# Reshaping a nanobody against a bacterial RRM domain

The surface this nanobody covers is a stretch of beta sheet and the loops around it, on an RRM domain-containing protein from Pseudomonadota. It offers two phenylalanines and several aliphatic side chains, with histidines and charged residues among them.

Target sequence: MLNRLAKLNSEDEIKQLIHQTLSTFGGVESIHIFQPTSDNPQRIALATMSNMEQASQVSNSLGLRAFGHKSLIIPLLRPDI

Starting nanobody: QVKLEESGGGLVQAGRSLRLSCAASEHLSSMILIGWFRQAPGKERESVAVINVVDGSISYADSVKGRFTISRDNAKKTLYLQMNSLKPEDTAVYYCAALSLKGGLRESWGQGTQVTVSS

Every structure and binding effect described here comes from computation, and none has been measured. Residues are numbered sequentially along each chain, not by an antibody scheme. All swaps are in the binder, and each variant is built on the parent sequence, meaning the best design so far.

1. E107->L changes a CDR3 glutamate that lies against target R65 and F67 and forms a salt bridge with the arginine. The swap is predicted to make the binder less potent, so the parent sequence stays. No reliable placement emerges for the variant. Leucine can cover a nonpolar surface but cannot pair with a charge, so the lost salt bridge is a likely cause.

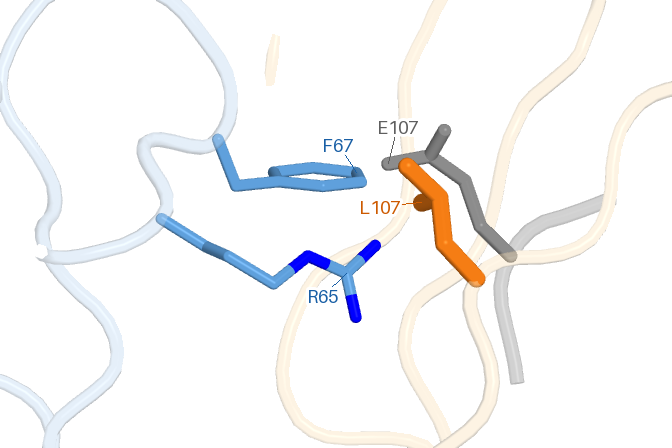
E107->L beside target R65 and F67, with the old side chain in gray, the new one in orange and target residues in blue. Here and below, any dashes link polar atoms that lie close in one sampled model; the discussion ignores those that don't recur across predictions.

2. I32->T/G104->L alters a CDR1 isoleucine resting on target F34 and a CDR3 glycine that grazes target D39 and N40. The expected effect on affinity is detrimental, and the pair is dropped. The bound arrangement is uncertain. Threonine may cover the aromatic ring less well, or leucine may crowd the loop, but the two effects cannot be separated.

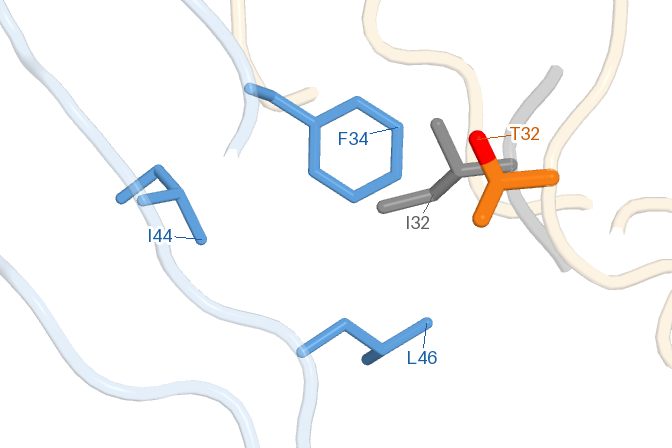
I32->T with target F34, I44 and L46.

3. V53->L lengthens a CDR2 side chain that has no consistent contact with the target. With this swap, predicted binding strengthens, and L53 joins the parent sequence. The leucine finds no lasting partner on the target either, so the contacts do not explain the gain.

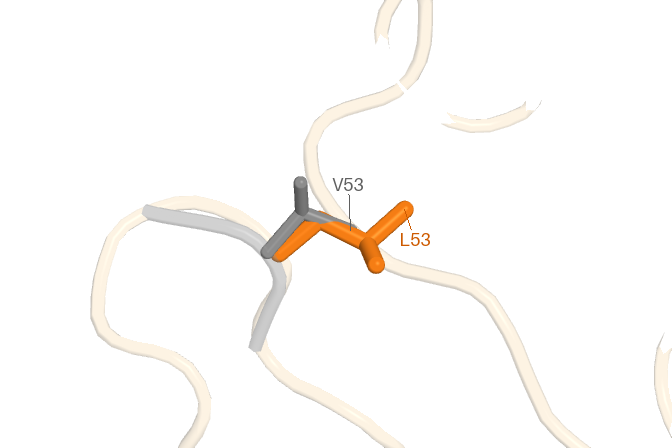
V53->L, with no target residue near enough to be drawn.

4. L99->Q puts a polar amide in place of a CDR3 leucine that sits against target F67 and I73. Carrying it, the binder is modelled to interact more strongly than the parent sequence, and Q99 is kept. Glutamine holds both contacts, while binder L33 now reaches target I73. The position may suit a side chain that packs with its stem and presents a polar tip.

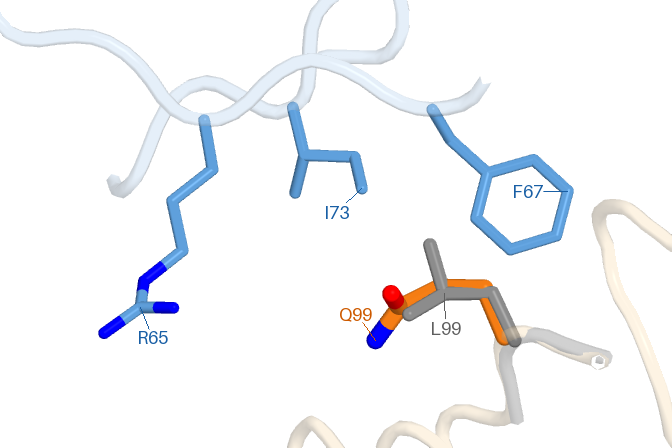
L99->Q among target R65, F67 and I73.

5. I32->T/L105->P changes the isoleucine on target F34 and a CDR3 leucine on target I73. Once both swaps are made, the binder is expected to grip far more loosely than the parent sequence, and neither is kept. Its position on the target is unresolved. Proline restricts the backbone and removes an amide hydrogen, which could distort CDR3, though the threonine may share the blame.

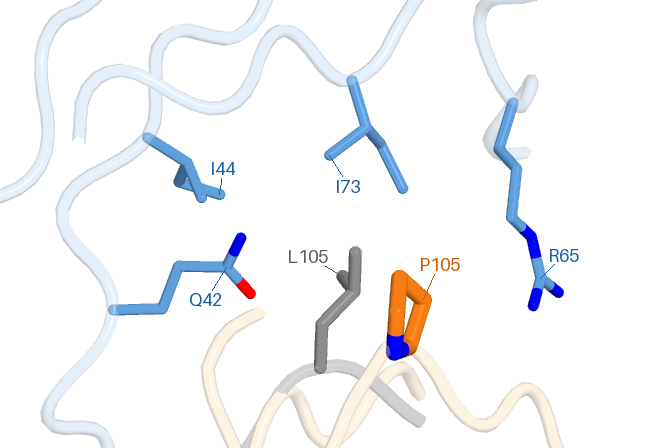
L105->P with target Q42, I44, R65 and I73.

6. V54->L enlarges a CDR2 valine lying against target H32 and F34. This renders the binder far less potent in the prediction, and valine stays. Leucine touches the same two residues, and binder S47, V50 and S59 even gain contacts at target G68 and H69. Those contacts do not account for the loss. One possibility is that leucine, which branches farther from the backbone, fits this spot awkwardly.

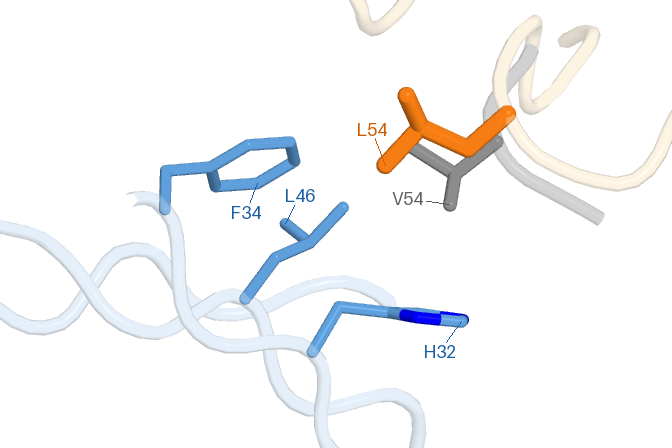
V54->L against target H32, F34 and L46.

7. I32->G/I34->F removes the CDR1 side chain on target F34 and enlarges another that only brushes target F67. The computed effect on affinity is strongly detrimental, so the parent sequence is unchanged. There is no dependable model of the complex. Glycine might leave the target ring uncovered and loosen the loop, while the new phenylalanine might lack room.

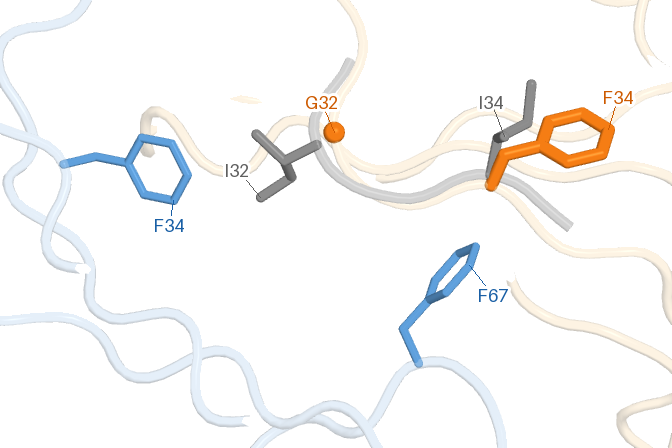
I32->G/I34->F overlaid on the earlier design's pose, with target F34 and F67.

8. I34->V/N52->D/L105->I touches all three CDRs. Binder I34 skims target F67, N52 hydrogen-bonds to target T48, and L105 rests on target I73. With these swaps applied, binding is predicted to strengthen, and all three enter the parent sequence. Binder V34 remains marginal, D52 forms a salt bridge with target K70, and I105 meets target I44 and I74 while its backbone hydrogen-bonds to target N40. Binder L33 trades target S71 and I73 for K70, and binder F37 trades target G68 for R65, which also ends up near the like charge of binder R45. The new salt bridge is a plausible source of the gain, but no swap is isolated here.

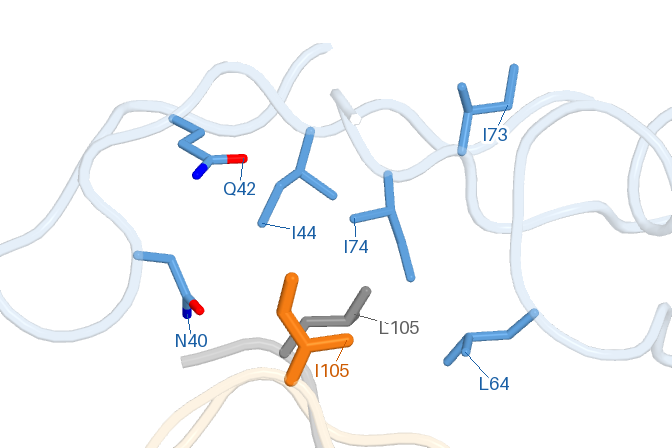
L105->I with target N40, Q42, I44, L64, I73 and I74.

9. V34->F/D55->Y/L101->Y introduces three aromatic rings. Binder V34 hardly reaches target F67, D55 pairs with target K70, and L101 lies on target F34 and I44, with a backbone hydrogen bond to N40. This variant's modelled interaction is far weaker than that of the parent sequence, and it is set aside. The binder shifts: its Y55 meets target S30 and H32, its Y101 contacts target N40, Q42 and I44, and its F34 stays marginal. Binder L33 loses target L46 and K70, and binder F37 loses target R65. The new contacts apparently cannot repay the lost salt bridge and packing.

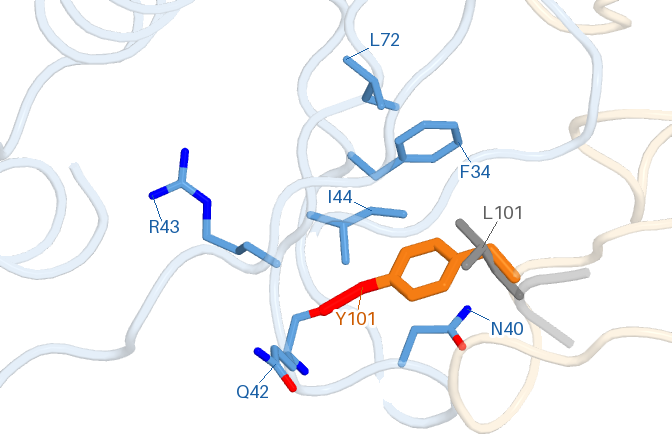
L101->Y with target F34, N40, Q42, R43, I44 and L72.

10. V50->M/V54->Q/G104->Y replaces a valine on target F67, a valine on target H32, F34 and L46, and the glycine at the edge of target D39 and N40. With all three made, the predicted grip is much looser, and the parent sequence stands. No clear binding mode appears. Each swap adds bulk, so crowding is plausible, as is a cost for placing glutamine on a largely nonpolar patch.

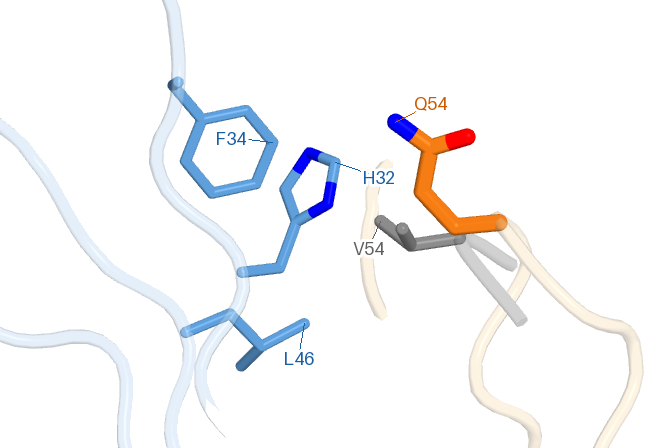
V54->Q overlaid on the earlier design's pose, with target H32, F34 and L46.

11. D52->V exchanges the CDR2 aspartate paired with target K70 for a nonpolar residue of similar size. It leaves the binder far less potent by prediction, so D52 is retained. The variant cannot be placed with confidence. Since this is a lone swap, it shows that the position matters, probably because valine offers the lysine neither an opposite charge nor a side-chain hydrogen bond.

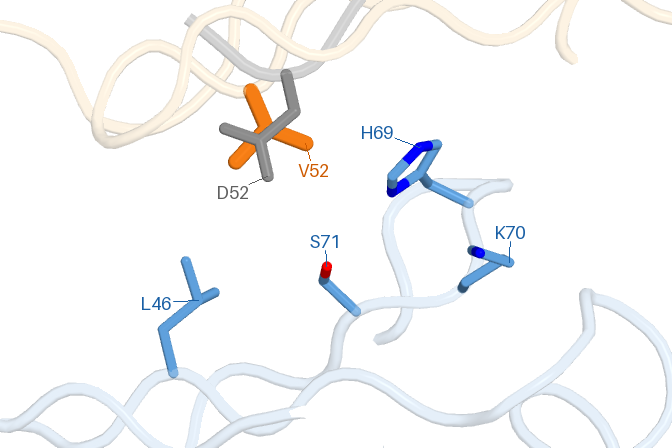
D52->V near target L46, H69, K70 and S71.

12. I58->T/Q99->F/I105->L changes one residue with no regular target contact and two in CDR3. Binder Q99 now touches target L64 and F67 and hydrogen-bonds to the R65 backbone, while binder I105 engages target N40, I44 and I74. The expected effect on affinity is severely detrimental, and the swaps are discarded. The complex is poorly defined. Phenylalanine cannot make glutamine's hydrogen bond, which is one candidate cause among the three changes.

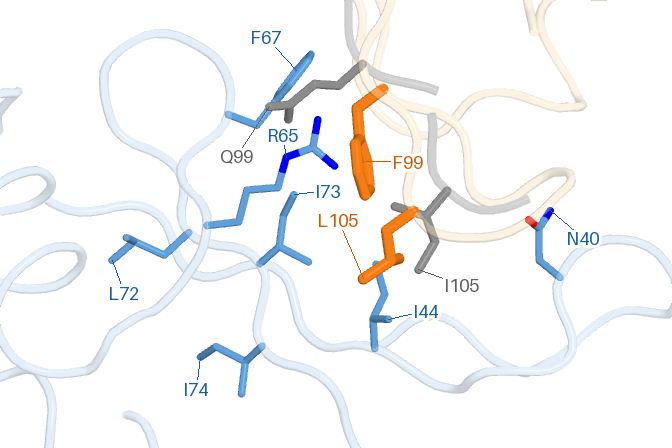
Q99->F/I105->L with target N40, I44, R65, F67, L72, I73 and I74.

13. V54->I adds one carbon to the valine on target H32, F34 and L46. Predicted binding persists about unchanged, and the parent sequence keeps valine. Isoleucine touches the same three residues. Like valine and unlike leucine, it branches at the beta carbon, which suggests that shape matters more here than size alone.

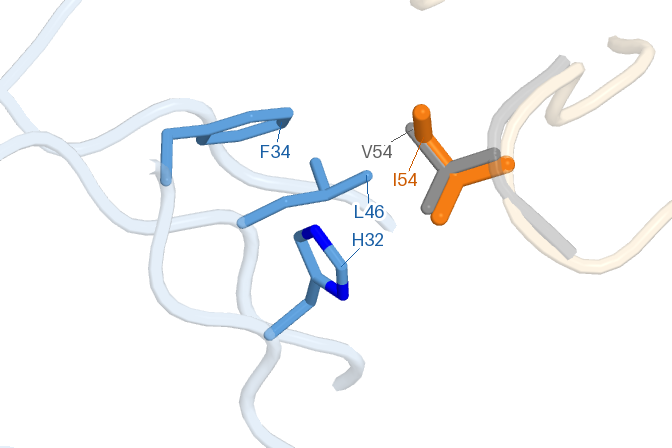
V54->I against target H32, F34 and L46.

14. V54->I/S100->T combines that swap on target H32, F34 and L46 with one at a CDR3 serine lacking any stable target contact. Carrying both, the binder forms a stronger computed interaction, and this becomes the parent sequence. Binder I54 keeps its partners, and T100 acquires none. Elsewhere, binder I32 and L101 reach target L72, and binder G103 makes a backbone-to-backbone hydrogen bond with target D39. Binder Q99 lets go of target L64, and I105 of target N40 and I44. Because V54->I alone is neutral, the gain points to threonine, at least alongside I54. Its branched side chain may favor a useful CDR3 shape.

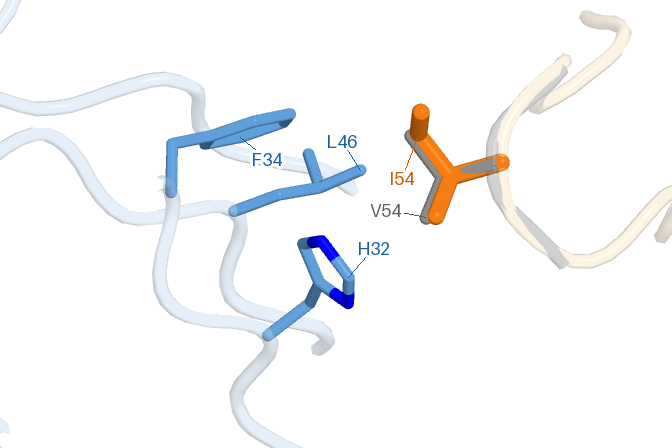
The V54->I swap of this pair, with target H32, F34 and L46.

15. D52->E/D55->P/L101->E alters both aspartates paired with target K70, plus the leucine lying on target F34, I44 and L72. Once these are made, the binder is expected to hold on far more loosely, and none is carried forward. No trustworthy structure results. A charge at position 101 probably suits that greasy patch poorly, and the other two swaps could disturb the pairing with the lysine.

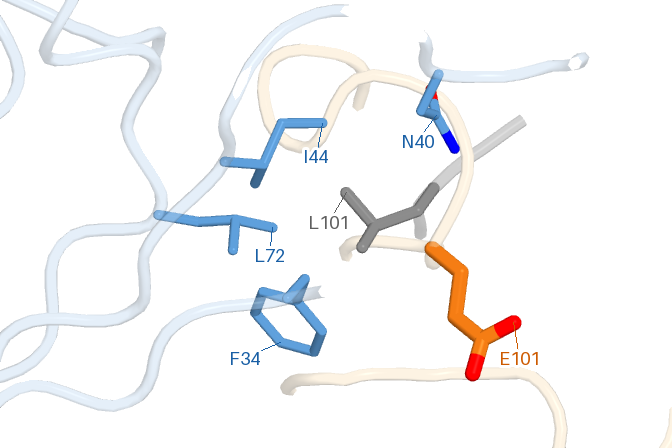
L101->E overlaid on the earlier design's pose, with target F34, N40, I44 and L72.

16. I54->A/A97->V shrinks the side chain on target H32, F34 and L46 and enlarges a CDR3 alanine touching target F67. The pair is predicted to render the binder much less potent, so the parent sequence remains. Where the variant would sit is unclear. Alanine could leave a gap at one site, and valine could crowd the ring at the other.

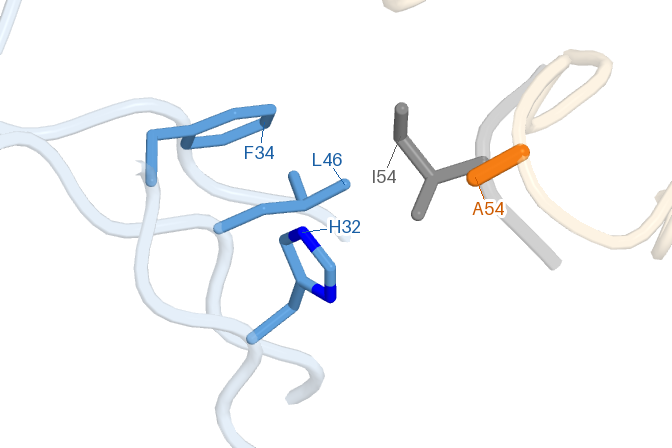
I54->A overlaid on the earlier design's pose, with target H32, F34 and L46.

17. E107->L returns on the current parent sequence, where the glutamate still lies against target R65 in a salt bridge. The modelled effect on affinity is strongly detrimental, and glutamate stays. Again there is no reliable placement. A loss in two different backgrounds supports the idea that this charge pair helps anchor CDR3.

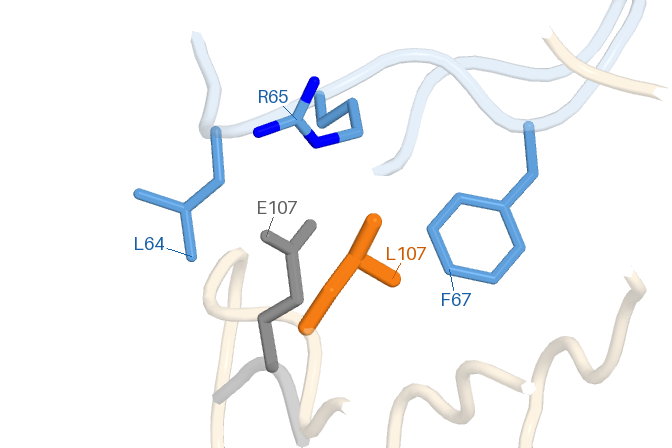
E107->L overlaid on the earlier design's pose, with target L64, R65 and F67.

18. E107->W puts a large aromatic ring in place of the same partner of target R65. When it is applied, binding is expected to weaken sharply, and the swap is not kept. The bound geometry remains uncertain. Tryptophan can stack against arginine in principle, but here it seems, like leucine, a poor substitute for a negative charge.

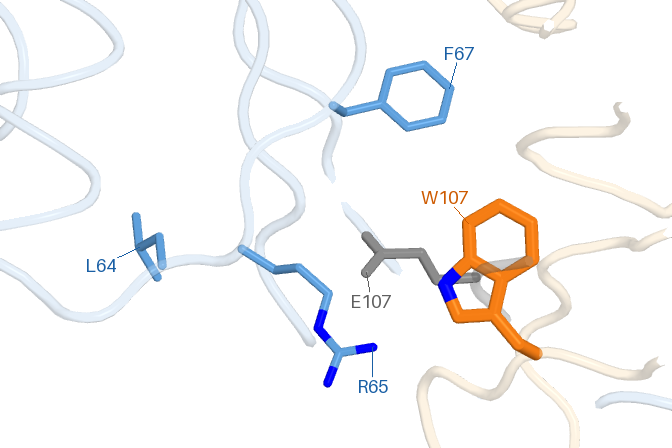
E107->W beside target L64, R65 and F67.

19. G35->R/L101->Q/G103->A changes a CDR1 glycine just in reach of target F67, the leucine on target F34, I44 and L72, and a glycine whose backbone hydrogen-bonds to target D39 and N40. With these swaps, the predicted interaction is far weaker than that of the parent sequence, which is kept. The model settles on no convincing complex. Arginine may be too bulky, glutamine too polar, or alanine too restrictive for the turn.

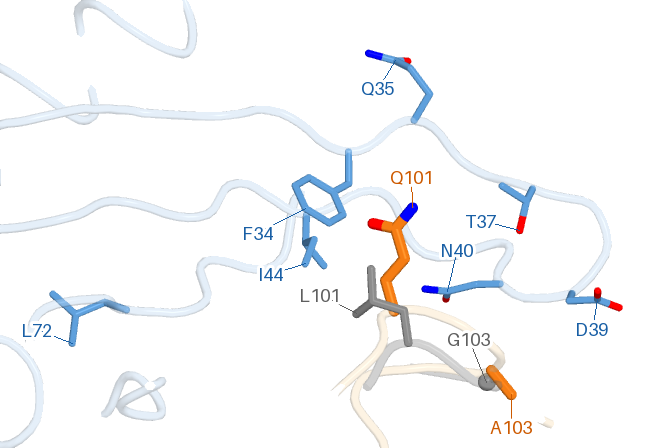
L101->Q/G103->A with target F34, Q35, T37, D39, N40, I44 and L72.

The best design overall is variant 14, which carries I34->V/N52->D/V53->L/V54->I/L99->Q/S100->T/L105->I. It is predicted to bind far better than the starting nanobody, and its interface is modelled with confidence.

Final sequence: QVKLEESGGGLVQAGRSLRLSCAASEHLSSMILVGWFRQAPGKERESVAVIDLIDGSISYADSVKGRFTISRDNAKKTLYLQMNSLKPEDTAVYYCAAQTLKGGIRESWGQGTQVTVSS

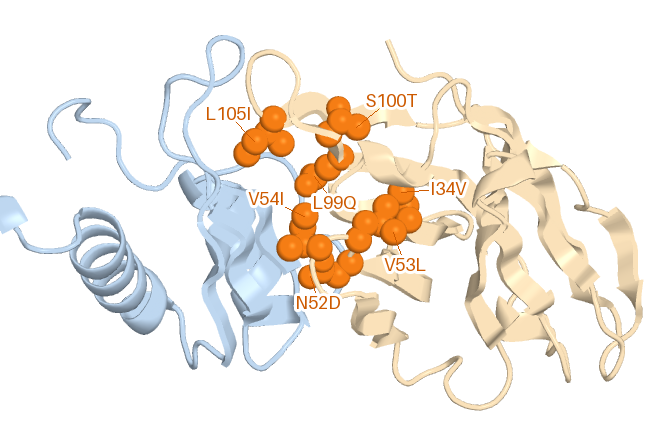
The whole final complex, with the target in pale blue, the binder in pale orange and side chains that differ from the start as orange spheres.

What the predictions favor against this target is close nonpolar packing supported by two charged anchors. Target K70 takes binder D52 and D55, with a hydrogen bond from S57, and target R65 takes binder E107. Single swaps support an acidic side chain at 52 and 107, whereas D55 is only changed alongside other residues.

Binder L33, F37, V50, A97 and Q99 surround target F67. Glutamine is preferred to leucine at 99, and in the final model it also hydrogen-bonds to the backbone of target R65. Aliphatic binder residues I32, I54 and L101 cover target F34 and its neighbors, with valine or isoleucine favored at 54, while binder I105 covers target L64, L72, I73 and I74. Glycines at 103 and 104 let the CDR3 backbone meet the target loop at D39 and N40. Binder L53 and T100 are favored too, despite having no steady hold on the target.

The predictions argue most directly against nonpolar replacements at 52 and 107 and against leucine at 54. Less certainly, because these swaps come in groups, they discourage shrinking I32, making L101 polar, putting proline at 55 or 105, and adding bulk around target F67 or at the CDR3 glycines.